Interviewer: The target is a bacterial baseplate J/gp47 family protein: DAVRPVGSTFGVFAPVLVTANEAMATTTASGYKHAAIVALVQAAVQSYINGLVIGQTLPYTKLSQLAYGASPAVTNVTGITLNGGTADLTATNQQVIKAGTISVT

The starting nanobody, numbered sequentially like the target: QVQLVESGGGLVRTGGSLRLSCAASGSFLAALPVKWYRQAPGLQREWIATITVEGEAEYASSVEGRFTGSRENEETVYLYLNNLEPEDTAVYYCEVYLRFLKRNYWGQGTQVTVSS

Computed backbone of the complex, before any changes:
Amino acid sequence: DAVRPVGSTFGVFAPVLVTANEAMATTTASGYKHAAIVALVQAAVQSYINGLVIGQTLPYTKLSQLAYGASPAVTNVTGITLNGGTADLTATNQQVIKAGTISVT
Amino acid sequence: QVQLVESGGGLVRTGGSLRLSCAASGSFLAALPVKWYRQAPGLQREWIATITVEGEAEYASSVEGRFTGSRENEETVYLYLNNLEPEDTAVYYCEVYLRFLKRNYWGQGTQVTVSS
């Protein structure tokens, strides 16, 4: 019958989700299909974000590293946003970041 | 959540042919080289073919001239198995390497059985 206080710190609850929406534009080396390279970058960004643990920050500049790391065919990355801006996305010890919309063009 | 799926295996007589397919859960296979392996009962997996992003193929000597890899569309990589022999009986796997995960991924395999 007891109602838990708002902001309970005890481990009986799943962490609160913090959604990361990101956007970026990529360029692709000749000899590669752009759409396939975009798909790899999307997978890389999504995999990294969804692998973050409770309390772990998603640095804004990590997004560019993820794109270049997805394939040697990524030659440039521009227009990167994280939740509409360029600030790092932080999480408290009761929050975990999860991927929302991962937009790569 | 990378998933690869091999299909097209089956039972054929010596001299027969099959077409194996490799597909991925995402639309990225066109950006990656695809390797084919097989594993006969009691043996280690054996590399048999690599199909490059450009669609060129390299083959192990045991299958060269009989097997042909191709990219006929952007979603699926094929391996044509011709003039099959009982020694080709194995589970066949496709494999990719994902740089961002620094690991290889394999499908569940597709069984090829060649009867005499």

Designer: Every structure and binding outcome here is a computed prediction, not a measurement.

Interviewer: The first variant puts methionine in place of the binder's Phe28, which rests on target Ala39 and Leu40, and phenylalanine in place of Tyr105, which has no stable contact. Would that disrupt binding?

Designer: No, predicted binding improves, and this becomes the parent sequence. Met28 keeps both contacts, Phe105 stays clear, and binder Arg99 gains target Ala70. Flexible methionine may fit this helical surface better, though neither edit is tested alone.

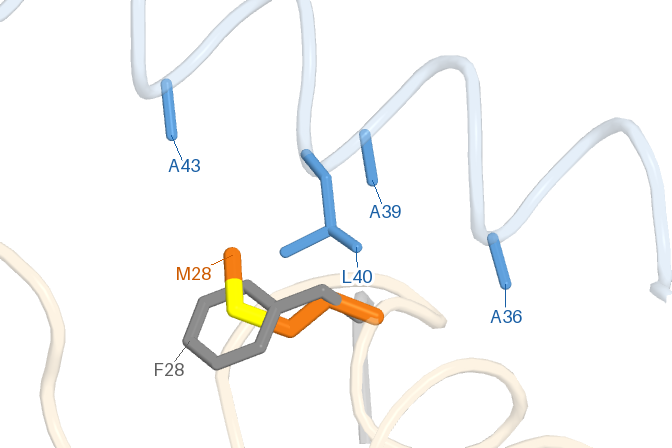
Methionine in place of Phe28 near target Ala39 and Leu40, with the old side chain gray, the new orange and the target blue. Here and below, any dashes link polar atoms that lie close in one sampled model; the discussion ignores those that don't recur across predictions.

Interviewer: Binder Ser27 hydrogen-bonds to target Ala35's backbone, while Arg99 lies against target Ala70 and Pro72. Do proline and histidine in their respective places enhance affinity?

Designer: Yes, in the prediction, and both carry forward. Pro27 covers target Ala35, Ala36 and Ala39, while His99 only grazes Gly69. Proline's nonpolar ring plausibly suits the alanines and stiffens CDR1, the first binding loop.

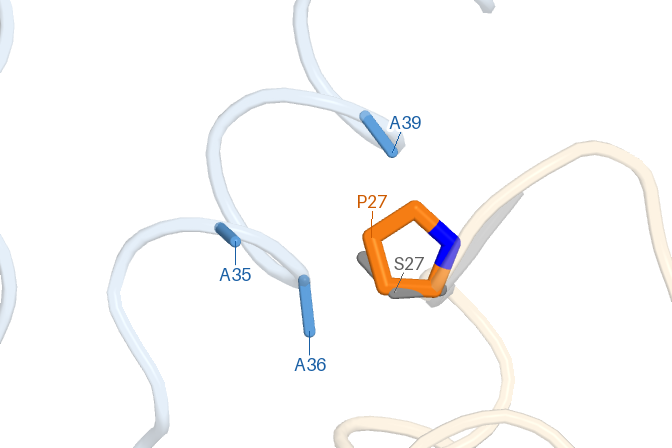
Proline in place of Ser27, with target Ala35, Ala36 and Ala39.

Interviewer: Is valine in place of Ala30, with asparagine in place of Leu32, an upgrade or a downgrade? Ala30 brushes target Lys33 and Ala36; Leu32 meets target Leu40.

Designer: A large predicted downgrade, with no reliable binding arrangement. Polar asparagine may be a poor partner for Leu40, though valine could also contribute.

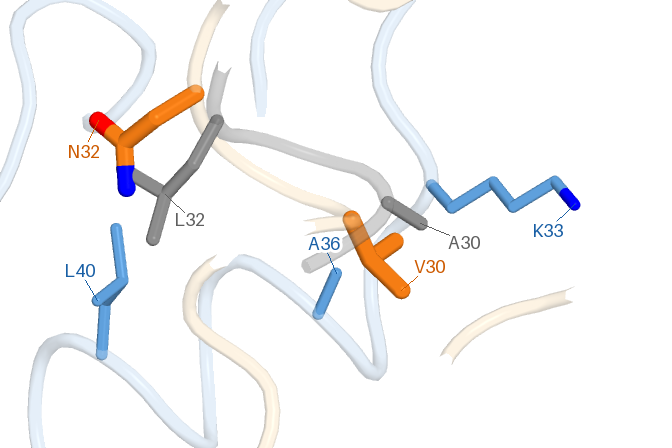
Valine at 30 and asparagine at 32, with target Lys33, Ala36 and Leu40.

Interviewer: Is it favourable to put serine in place of Pro27, on the target's three alanines, and tryptophan in place of His99, beside target Gly69?

Designer: No, it is predicted to be unfavourable. Ser27 only skims the alanines and Trp99 finds no lasting partner. Losing proline's packing is a likely cost.

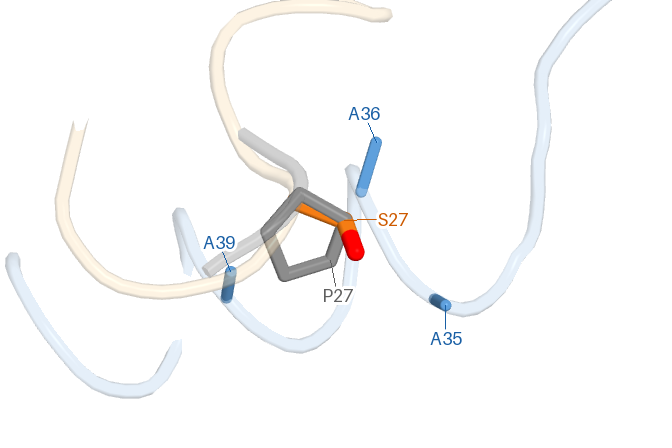
Serine in place of Pro27, with target Ala35, Ala36 and Ala39.

Interviewer: Would valine in place of Leu32 and glycine in place of Leu98 disrupt binding? Leu32 presses on target Leu40, and Leu98 just reaches it.

Designer: Yes, severely: the prediction cannot place the binder with confidence. Both edits remove hydrophobic bulk near Leu40, perhaps leaving it poorly covered.

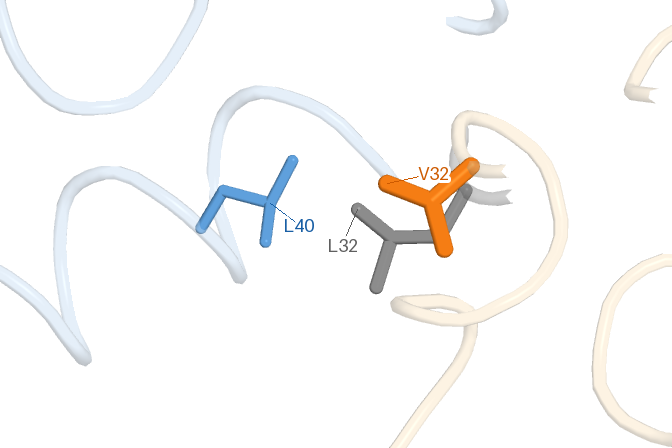
Valine in place of Leu32, overlaid on the parent's pose, with target Leu40.

Interviewer: Take isoleucine in place of that same Leu32, and methionine in place of Leu101, which grazes target Ser47. Is affinity enhanced?

Designer: No, predicted affinity is comparable, so the parent stays. Both replacements keep their contacts, while binder Ala31 gains target Ile37 and His99 gains Pro72. Similar size and hydrophobicity probably explain the tolerance.

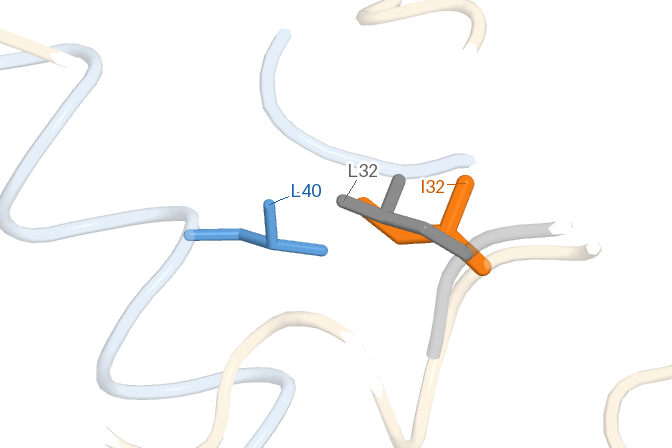
Isoleucine in place of Leu32, with target Leu40.

Interviewer: Pro27 covers the target alanines, and Met28 lies on target Ala39 and Leu40. Is valine at 27 with phenylalanine at 28 an upgrade or a downgrade?

Designer: A steep predicted downgrade, without a dependable pose. The starting design docks with Phe28, so I suspect valine or the combination. Valine cannot constrain the backbone as proline does.

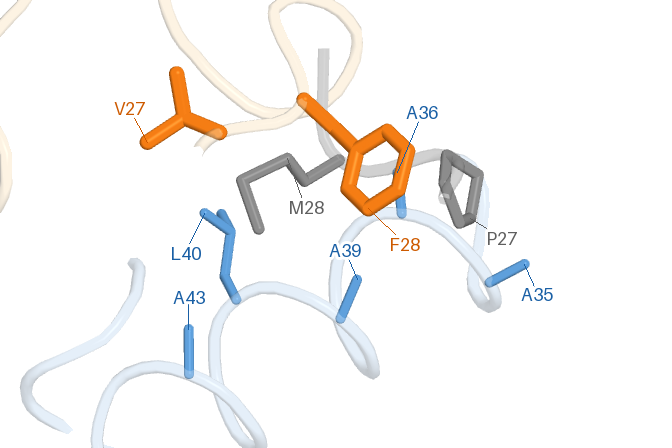
Valine at 27 and phenylalanine at 28, with target Ala35, Ala36, Ala39 and Leu40.

Interviewer: Is isoleucine in place of Met28 favourable, alongside glycine in place of His99? That alters the contact with target Ala39 and Leu40, and the faint one with Gly69.

Designer: No, it is modelled as very unfavourable, and no convincing complex emerges. Branched isoleucine may fit awkwardly, or glycine may loosen CDR3, the third binding loop.

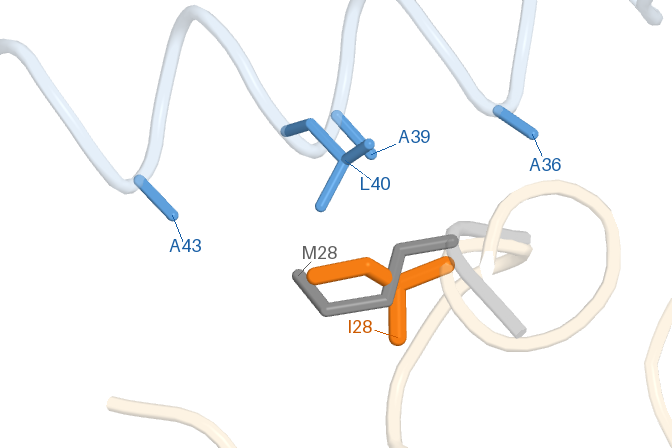
Isoleucine in place of Met28, with target Ala39 and Leu40.

Interviewer: Would leucine in place of both Ala30 and Phe100 disrupt binding? Ala30 brushes target Lys33 and Ala36; Phe100 spans target Ala43, Ala44 and Ala70.

Designer: Yes, predicted binding falls sharply. Leu30 meets target Ala36, Leu100 shifts to Leu66 and Gly69, and new contacts form elsewhere, but binder Glu74 stops packing against target Lys33. Extra bulk at 30 might be displacing the binder there.

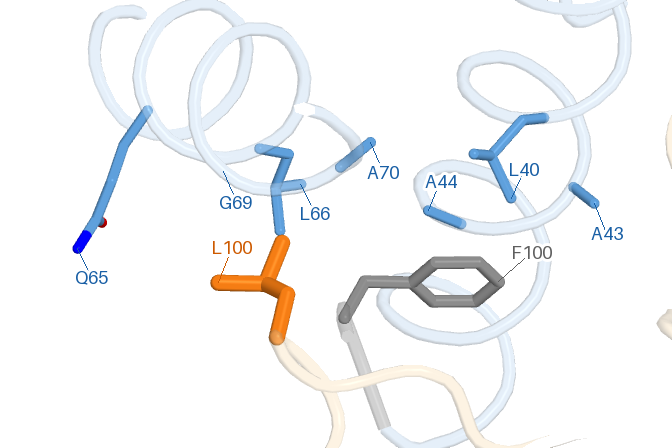
Leucine in place of Phe100, with target Ala43, Ala44, Leu66, Gly69 and Ala70.

Interviewer: Does valine in place of Pro27, with alanine in place of Leu32, enhance affinity? The old residues cover the target alanines and Leu40, respectively.

Designer: No, predicted affinity is greatly diminished, and the docking is uncertain. Two hydrophobic anchors probably weaken together.

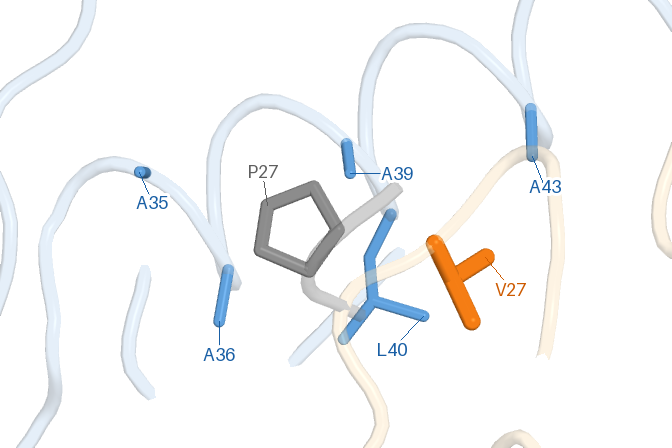
Valine in place of Pro27, overlaid on the parent's pose, with target Ala35, Ala36 and Ala39.

Interviewer: What about serine in place of Pro27 and isoleucine in place of Met28, the pair spanning target Ala35, Ala36, Ala39 and Leu40? Upgrade or downgrade?

Designer: A major predicted downgrade. Ile28 retains Ala39 and Leu40, but Ser27 merely brushes Ala36. Hydrophobicity at 28 apparently cannot rescue the loop on its own.

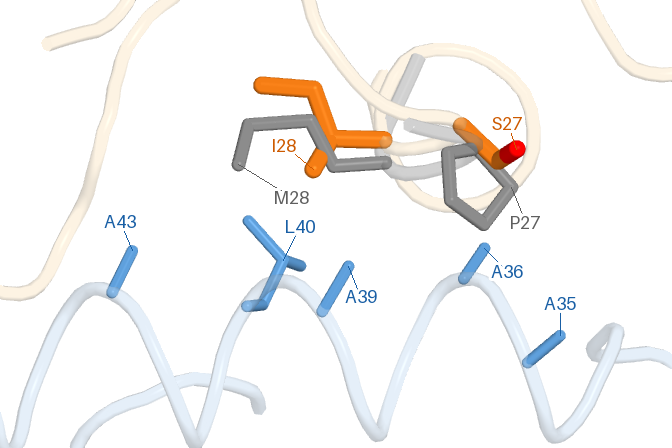
Serine at 27 and isoleucine at 28, with target Ala35, Ala36, Ala39 and Leu40.

Interviewer: Is tyrosine favourable in place of both Leu98, which grazes target Leu40, and Phe100, on target Ala43, Ala44 and Ala70?

Designer: No, the prediction is strongly unfavourable. Tyr98 hydrogen-bonds to Leu40's backbone and packs against Leu40 and Ala70. Tyr100 reaches target Ala44, Leu66, Gly69 and Ala70. These contacts don't explain the drop.

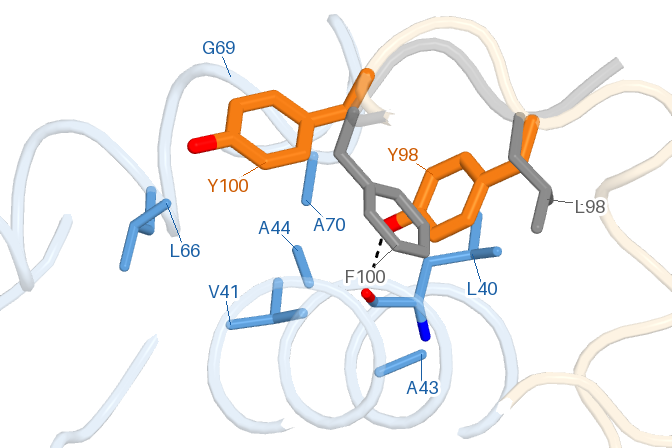
Tyrosines at 98 and 100, with target Leu40, Ala44, Leu66, Gly69 and Ala70.

Interviewer: Would glutamine in place of His99, beside target Gly69, and methionine in place of Phe100, on its three target alanines, disrupt binding?

Designer: No, predicted binding looks undisturbed, and the parent stays. Gln99 has no settled contact, and Met100 moves to target Gln65, Leu66 and Gly69. Gains by binder Gln1, Met28 and Leu98 may offset the lost alanines. An aromatic ring at 100 seems dispensable.

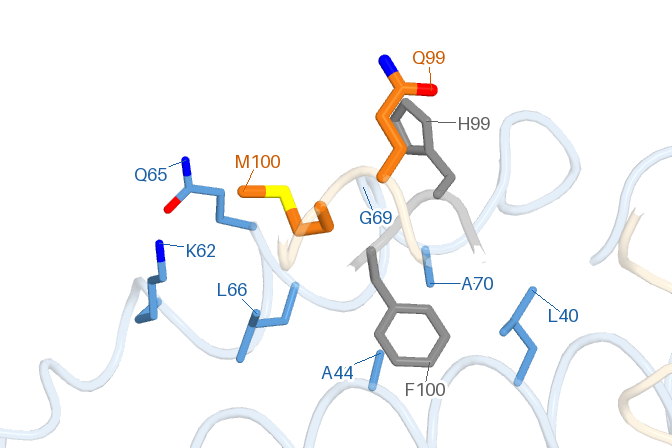
Glutamine at 99 and methionine at 100, with target Gln65, Leu66 and Gly69.

Interviewer: Does glutamate in place of Phe100, with asparagine in place of Leu101, enhance affinity? Phe100 sits on those alanines, and Leu101 skims target Ser47.

Designer: No, predicted affinity is much diminished. Glu100 forms a salt bridge with target Lys62 and a hydrogen bond with Gln65, and Asn101 bonds to Ala44's backbone. Those bonds may not repay stripping water from polar groups against a largely nonpolar surface.

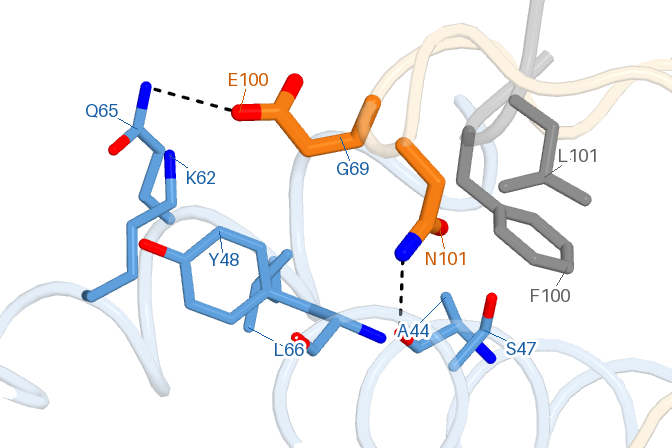
Glutamate at 100 and asparagine at 101, with target Ala44, Lys62 and Gln65.

Interviewer: Take glutamine in place of His99, by target Gly69, and valine in place of Phe100, on target Ala43, Ala44 and Ala70. Upgrade or downgrade?

Designer: A predicted upgrade, and the new parent. Gln99 stays free, while Val100 settles against target Leu66, Gly69 and Ala70. Binder Met28 gains target Ala43, and Gln1 and Val2 form backbone hydrogen bonds with target Gln46 and Ser47. The methionine variant also has Gln99, so valine makes the difference between them, perhaps by letting the binder sit closer.

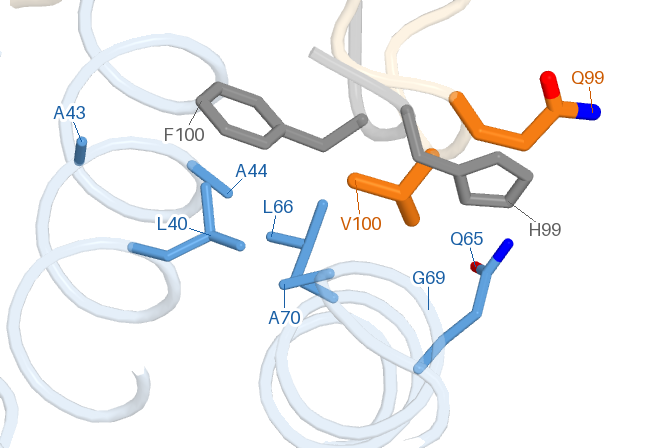
Glutamine at 99 and valine at 100, with target Leu66, Gly69 and Ala70.

Interviewer: Is tryptophan favourable in place of both Pro27, on target Ala35, Ala36 and Ala39, and Ala31, on target Ala36 and Leu40?

Designer: No, it is predicted to be highly unfavourable, with no trustworthy pose. The big rings probably lack room against the helix.

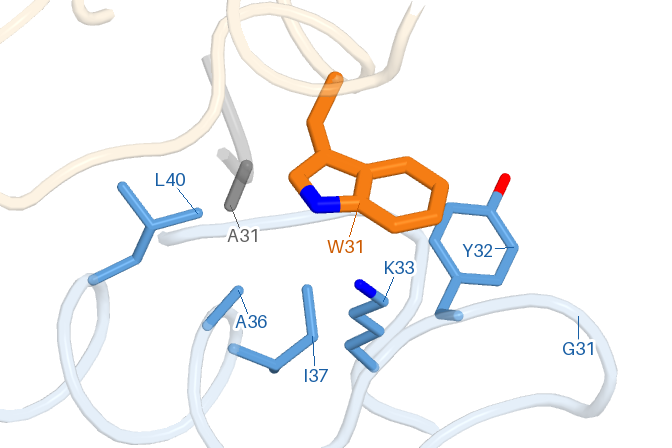
Tryptophan in place of Ala31, with target Ala36, Ile37 and Leu40.

Interviewer: Which design is best overall?

Designer: The one carrying Pro27, Met28, Gln99, Val100 and Phe105, with a confidently modelled interface and far better predicted binding than the start: QVQLVESGGGLVRTGGSLRLSCAASGPMLAALPVKWYRQAPGLQREWIATITVEGEAEYASSVEGRFTGSRENEETVYLYLNNLEPEDTAVYYCEVYLQVLKRNFWGQGTQVTVSS

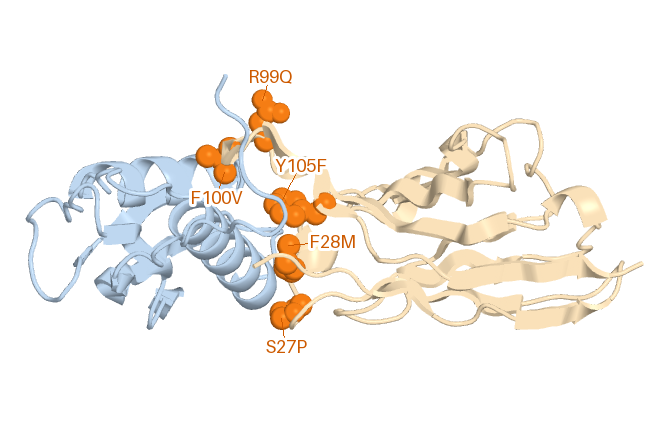
The final complex, with the target pale blue, the binder pale orange and side chains that differ from the start as orange spheres.

Interviewer: What does this target want from a binder?

Designer: The predictions favour closely fitted nonpolar side chains against its helices. In CDR1, that means proline at 27 on target Ala35, Ala36 and Ala39, methionine at 28 on Ala39, Leu40 and Ala43, a small residue at 31, and leucine or isoleucine at 32 on Leu40. In CDR3, they favour compact valine at 100 against target Leu66, Gly69 and Ala70, flanked by Leu98 on target Leu40 and Ala44 and Leu101 on target Tyr48. Binder Glu74's salt bridge to target Lys33 and the backbone bonds from Gln1 and Val2 complete the interface, while 99 and 105 need no direct contact.

With the caution that edits come in pairs, the predictions argue against replacing Pro27, enlarging 30 or 31, shrinking 32, or putting isoleucine at 28. They also disfavour paired tyrosines at 98 and 100 and polar residues at 100 and 101, even when these add hydrogen bonds.